Client: The target is a RES domain-containing protein from Bacteroidota. The site is mostly strands and loops, with a little helix.

Target sequence: MIVYRIGRTKYANDLTGEGARLNGGRWNHKLTPCLYTSESRSLAVLEYTVNVNVEDIPRALSMTTLDIPDKHILQLSVSDLPGNWRGAPAPASTKDFGTELLKKSQYSVIRIPSAVIPDEFNYLLNPLHKDSLQFAIINSSDFIYDVRIKTK

Starting nanobody: QWQLVESGGGLVQAGGSLRLSCTASGFPAKFPSMGWYRQTAGNEREWVAFIRRDGKALYADSVKGRFTISRDNAKNTVYLQMNSLKPEDTAVYYCAAERRDPGYLGYQTFYWGQGTPVTVSS

Here is the predicted structure of the unmutated complex.
Amino acid sequence: MIVYRIGRTKYANDLTGEGARLNGGRWNHKLTPCLYTSESRSLAVLEYTVNVNVEDIPRALSMTTLDIPDKHILQLSVSDLPGNWRGAPAPASTKDFGTELLKKSQYSVIRIPSAVIPDEFNYLLNPLHKDSLQFAIINSSDFIYDVRIKTK
Amino acid sequence: QWQLVESGGGLVQAGGSLRLSCTASGFPAKFPSMGWYRQTAGNEREWVAFIRRDGKALYADSVKGRFTISRDNAKNTVYLQMNSLKPEDTAVYYCAAERRDPGYLGYQTFYWGQGTPVTVSS
Repeated sequence: MIVYRIGRTKYANDLTGEGARLNGGRWNHKLTPCLYTSESRSLAVLEYTVNVNVEDIPRALSMTTLDIPDKHILQLSVSDLPGNWRGAPAPASTKDFGTELLKKSQYSVIRIPSAVIPDEFNYLLNPLHKDSLQFAIINSSDFIYDVRIKTK
Repeated sequence: QWQLVESGGGLVQAGGSLRLSCTASGFPAKFPSMGWYRQTAGNEREWVAFIRRDGKALYADSVKGRFTISRDNAKNTVYLQMNSLKPEDTAVYYCAAERRDPGYLGYQTFYWGQGTPVTVSS
């Protein structure tokens, strides 16, 4: 199945999850690698937008299209998540929850409701799972962030 | 050493068809995932179609329903059948094979062919 990621161009071909390993995210603590992807390009833009300051937007961004396994996906609903899962900044509870799932490594793909649009889904990818060899980058292209989206 | 040889490009009228071929040699024990990409002058390469090792085909929205990717494992060849061609399909078409460096298991690159030009006249 096809999923999308926006990020620094230097990580556009990265399947190790190094960016998330260094910086952490909503669903991982630092030092736990993973890949954050979204079900659509527009959701990927929204997820990027809420997680960066305008002054910190890098000049070299890429939209990456990935193919991932469409079987054996852990499909989470809102009722499976910590009660504060939509908190800003990202709460320790969601980082603990996601890190535990990644370390257990029972699934290579975890479908999680978006904290921005809960009826839409992000896909958290585990690069250390044996099935991560099935992740494939189909395309990567320059992405010009439209400044009308975020002004502050 | 991997080699990709593309063929089947040329000049065709709008509404016409072409079949591109990509013959691969020097591959490892298993036939890799492969794709077709196209490029016009001054633009980035654009993804067209991709075929997994298991034979599942994926298409860009702009070509879905008009183009078909297929593979013949006995001939180490991947095909792109292009039907209902439009002037907008005019490009250099590149075959690509997925490569993962054993020393960089999390980094993916492509091995590229030299390209075959396709011109669709109105």

Consultant: Every structure and outcome here is a computational prediction, with no assay behind it. Numbering runs sequentially along each chain, rather than by an antibody scheme.

Client: With the starting nanobody as the current lead, what does R100N in CDR3 do?

Consultant: It is predicted to impair binding severely. Arg100 hydrogen-bonds to the backbone of target Phe135, and with asparagine no reliable binding mode emerges. The shorter side chain probably cannot reach that far.

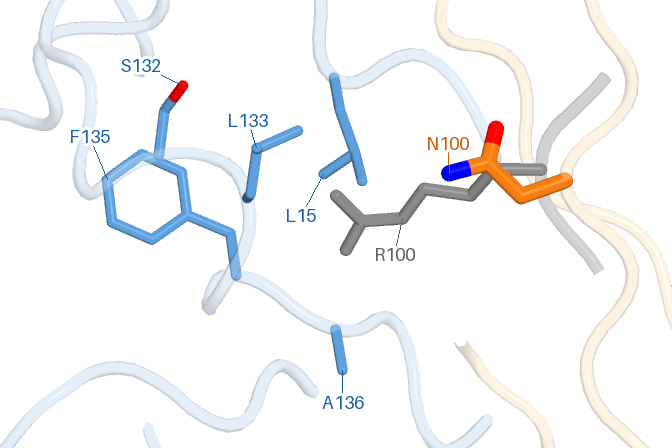
R100N near target Leu133 and Phe135, with the old side chain gray, the new one orange and target residues blue. Dashes in these pictures mark polar contacts in a single prediction; the text counts only contacts that most of the models share.

Client: And G106N, in the same loop?

Consultant: That is predicted to be neutral, so the current lead stays. Gly106 makes a backbone hydrogen bond with target Leu15, whereas asparagine rests against target Leu15 and Thr16. The packing may offset the lost bond.

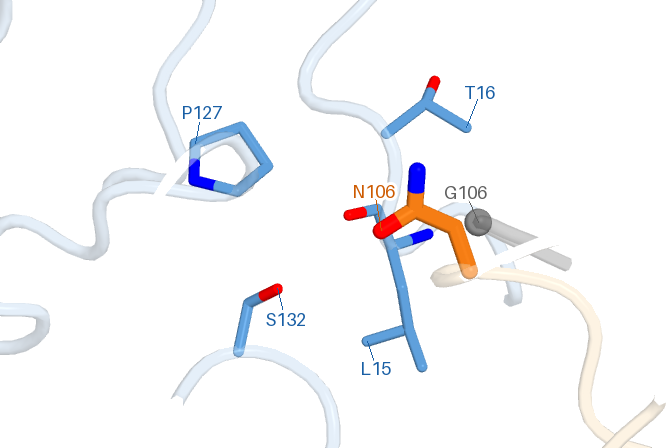
G106N with target Leu15, Thr16, Pro127 and Ser132.

Client: What about R100L?

Consultant: The prediction is strongly deleterious. Leucine's hydrocarbon side chain cannot donate a hydrogen bond to target Phe135, which may be why the nanobody's placement becomes uncertain.

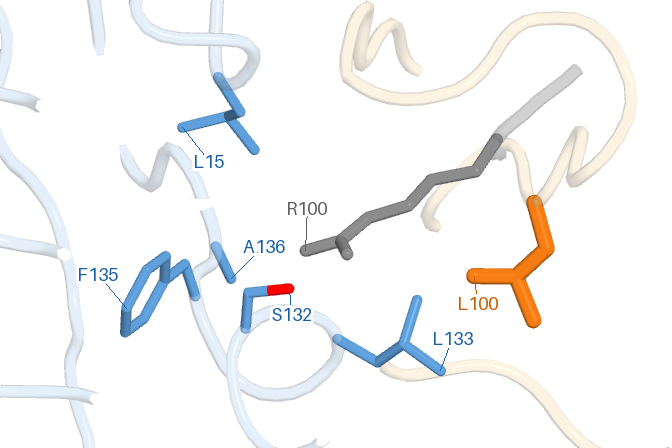
R100L beside target Leu133, Phe135 and Ala136.

Client: How does Q108Y, also in CDR3, fare?

Consultant: It is predicted to impair binding. Tyrosine keeps the packing on target Ala136 and Ile137 and adds Leu15, while binder Phe50 gains Ala136. However, glutamine's hydrogen bonds to the backbones of target Asn13 and Ile137 disappear, and extra packing apparently cannot repay them.

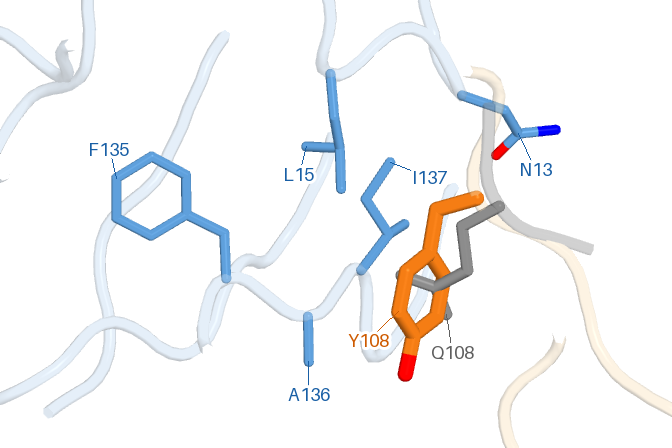
Q108Y among target Asn13, Leu15, Ala136 and Ile137.

Client: And the R100S variant?

Consultant: Predicted binding is greatly impaired, with no dependable model of the complex. Serine can donate a hydrogen bond, but is probably too short to replace arginine's link to target Phe135.

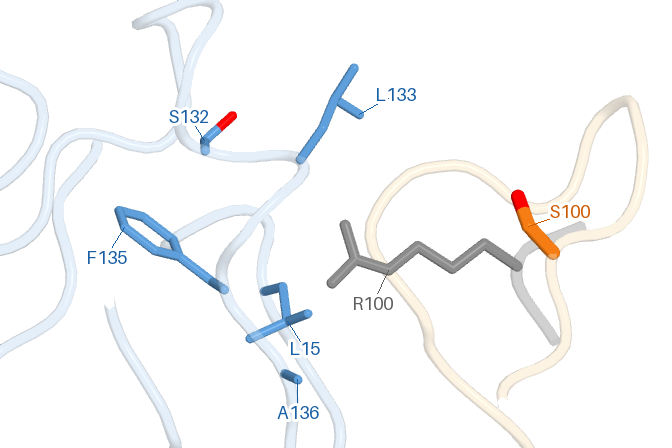
R100S near target Ser132, Leu133 and Phe135.

Client: What happens with F50N, in CDR2?

Consultant: This mutation is predicted to be highly deleterious. Phe50 lies against target Ile138, and with asparagine the complex is no longer convincingly modelled. A small amide is likely a poor partner for that hydrophobic side chain.

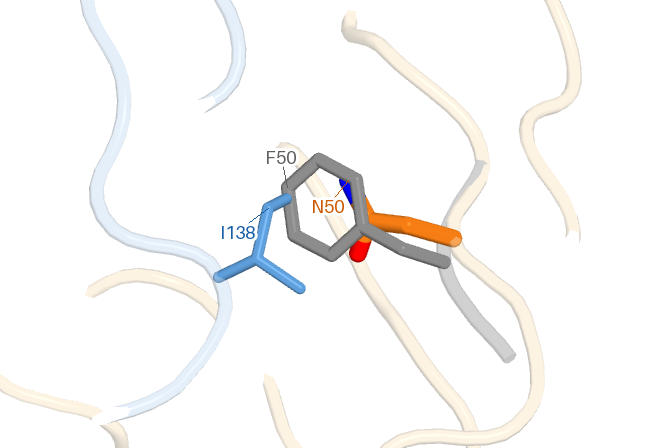
F50N with target Ile138.

Client: And L58N, further along CDR2?

Consultant: It is predicted to be deleterious. Leucine's packing on target Asp67 becomes a hydrogen bond, and asparagine also touches target Ile2. Binder Phe50 and Arg52 gain packing on target Ala136 and Asp67, respectively, but Gly106 loses its backbone bond to target Leu15. That loss may outweigh the gains.

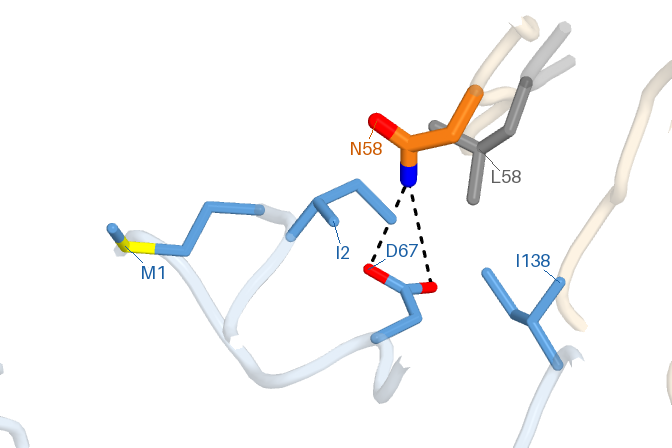
L58N near target Ile2, Asp67 and Ile138.

Client: What does F110I do in CDR3?

Consultant: It sharply impairs predicted binding, leaving no trustworthy arrangement of the two proteins. Phe110 only grazes target Ile137 and Ile138, so its contacts hardly explain this. Perhaps the ring supports the loop's shape.

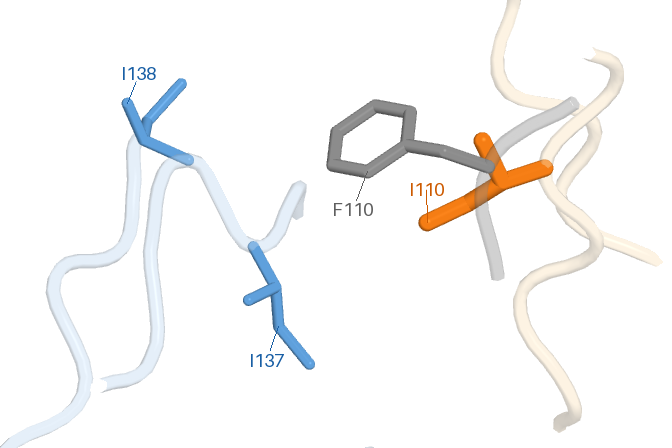
F110I beside target Ile137 and Ile138.

Client: How about D101S, in that loop too?

Consultant: It is predicted to improve binding, and becomes the current lead. Neither residue holds a lasting contact with the target. Elsewhere, binder Phe50 gains target Ala136 and binder Tyr107 loses target Asp14. Removing a negative charge near a site with several aspartates might help, but the contacts leave the cause open.

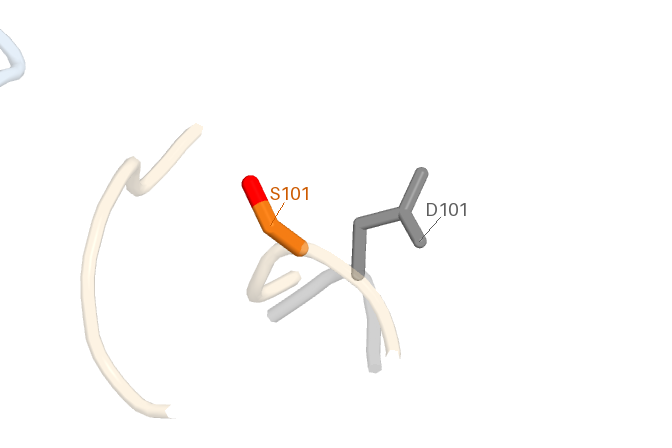
D101S, with no target residue close enough to draw.

Client: With Ser101 in place, what does Y104M in CDR3 do?

Consultant: The prediction is neutral, and the mutation is not kept. Tyrosine merely brushes target Thr16 and methionine finds no stable partner, so little seems to be lost.

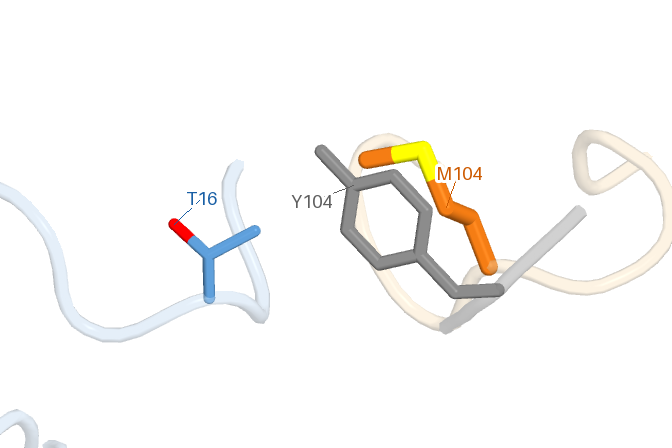
Y104M with target Thr16.

Client: And G106L?

Consultant: This is predicted to be beneficial, and joins D101S in the current lead. Glycine at this stage makes backbone hydrogen bonds with target Leu15 and Thr16. Leucine keeps the first and nestles against target Leu15, Thr16, Pro127 and Ser132. It plausibly fills a partly hydrophobic patch while preserving the bond that asparagine gives up. Binder Tyr107 also regains target Asp14.

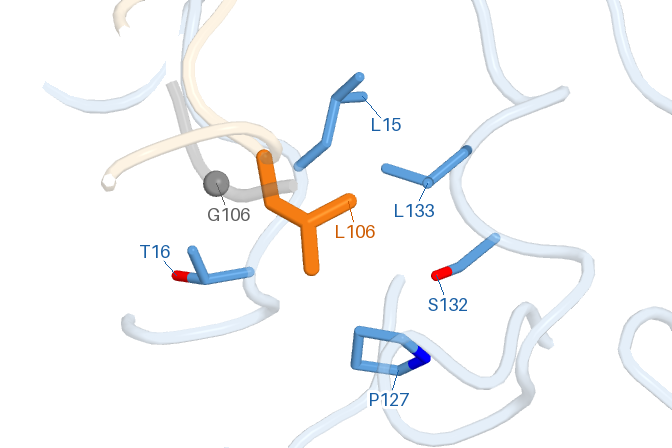
G106L among target Leu15, Thr16, Pro127 and Ser132.

Client: What does R100N do on this background?

Consultant: Again it is predicted to be strongly deleterious, with no credible docking. The packing from Leu106 apparently cannot substitute for arginine's bond to target Phe135.

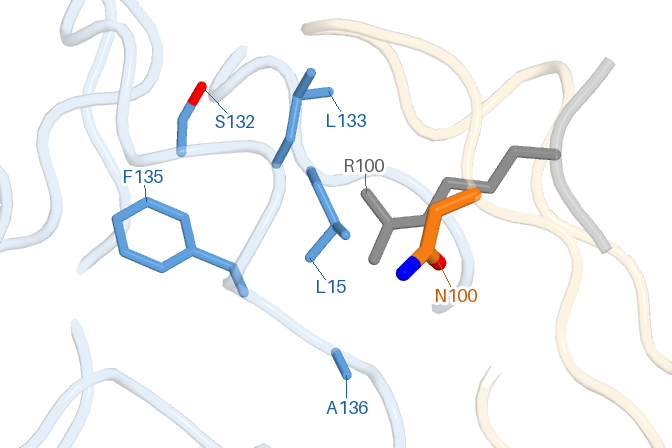
R100N laid onto the earlier design's pose, near target Leu133 and Phe135.

Client: And F50S?

Consultant: A large impairment of binding is predicted, and the nanobody cannot be placed reliably. Like asparagine, serine is small and polar, suggesting that target Ile138 needs a broad nonpolar partner.

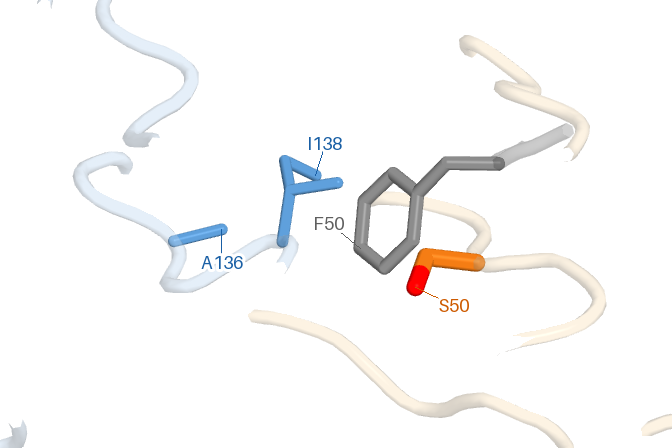
F50S beside target Ala136 and Ile138.

Client: How does Y104L fare?

Consultant: It is predicted to impair binding. Neither tyrosine nor leucine consistently touches the target here, so the contacts offer no explanation.

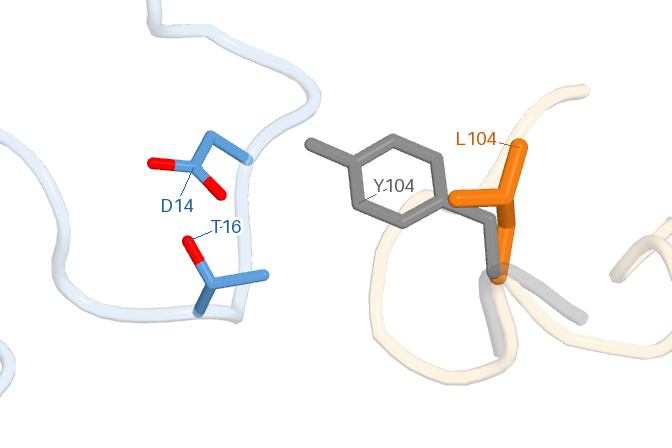
Y104L near target Asp14 and Thr16.

Client: And Y104T?

Consultant: Predicted binding is essentially unchanged, and the current lead stands. Threonine skims target Thr16 where tyrosine has no persistent contact, presumably too little to matter.

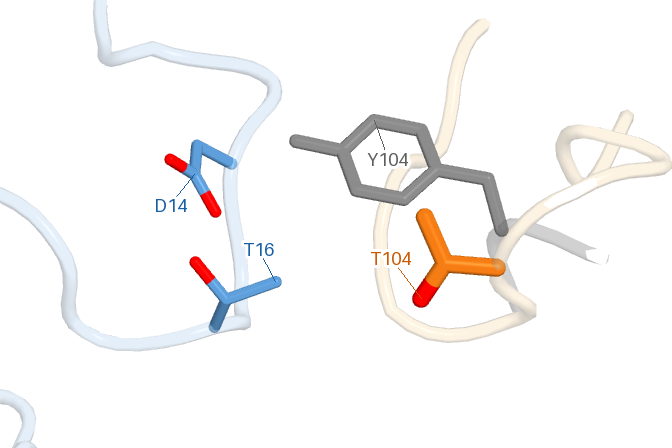
Y104T with target Asp14 and Thr16.

Client: What about Y107I, also in CDR3?

Consultant: This variant is predicted to be neutral and is not carried forward. Tyrosine leans on target Asn13 and Asp14. Isoleucine retains only Asp14, which appears to suffice.

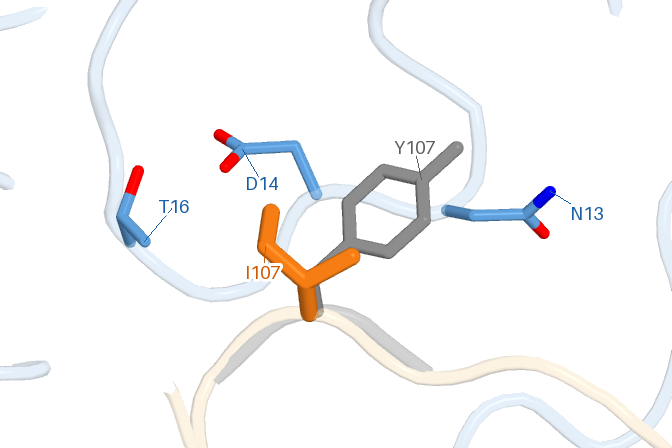
Y107I beside target Asn13, Asp14 and Thr16.

Client: And Y107L?

Consultant: That one is predicted to be deleterious. Leucine loses hold of both target Asn13 and Asp14, and binder Gln108 loses its backbone bond to Asn13. Unlike isoleucine, it may let this stretch of CDR3 slip from the target loop.

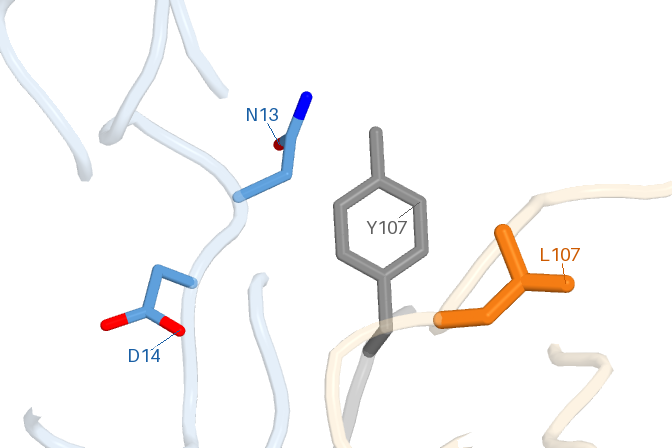
Y107L with target Asn13 and Asp14.

Client: What does P32L do in CDR1?

Consultant: It is predicted to improve binding, and enters the current lead. Neither proline nor leucine engages the target steadily. Binder Trp47 gains packing on target Ile2 and binder Phe50 on target Asp67, while Tyr107 lets go of target Asp14. Replacing rigid proline may help indirectly, by letting the binding face settle differently.

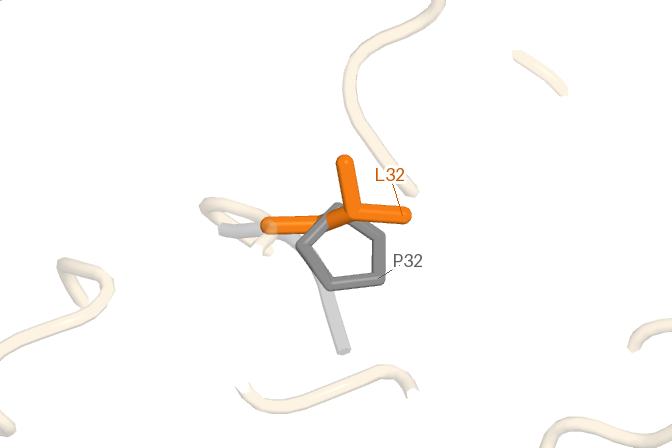
P32L, with no target residue near enough to show.

Client: Which design comes out best overall?

Consultant: The one carrying P32L, D101S and G106L, which is predicted to bind far better than the start.

Its sequence: QWQLVESGGGLVQAGGSLRLSCTASGFPAKFLSMGWYRQTAGNEREWVAFIRRDGKALYADSVKGRFTISRDNAKNTVYLQMNSLKPEDTAVYYCAAERRSPGYLLYQTFYWGQGTPVTVSS

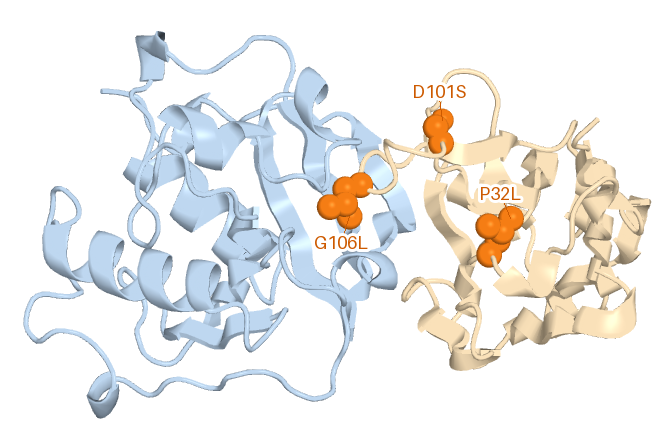
The whole final complex, with the target pale blue, the binder pale orange and side chains that differ from the start as orange spheres.

Client: So what does this target want from a binder?

Consultant: The predictions favor hydrogen bonds to its backbone, supported by hydrophobic packing. In CDR3, that means long Arg100 reaching target Phe135, Gln108 bridging target Asn13 and Ile137, and nonpolar Leu106 against target Leu15 and Pro127. They also favor aromatic Phe50 and Phe110 by target Ile138 and Ile137. Binder Tyr37 hydrogen-bonds to target Ile138, Trp47 packs there too, and Arg52 forms a salt bridge with target Asp67, though no variant tests these. Away from direct contact, binder Leu32 and Ser101 are preferred.

On the binder, the predictions argue against shorter side chains at 100, small polar ones at 50, asparagine at 58, tyrosine at 108 and isoleucine at 110. Position 104 tolerates methionine or threonine and 107 tolerates isoleucine, but leucine is disfavored at both.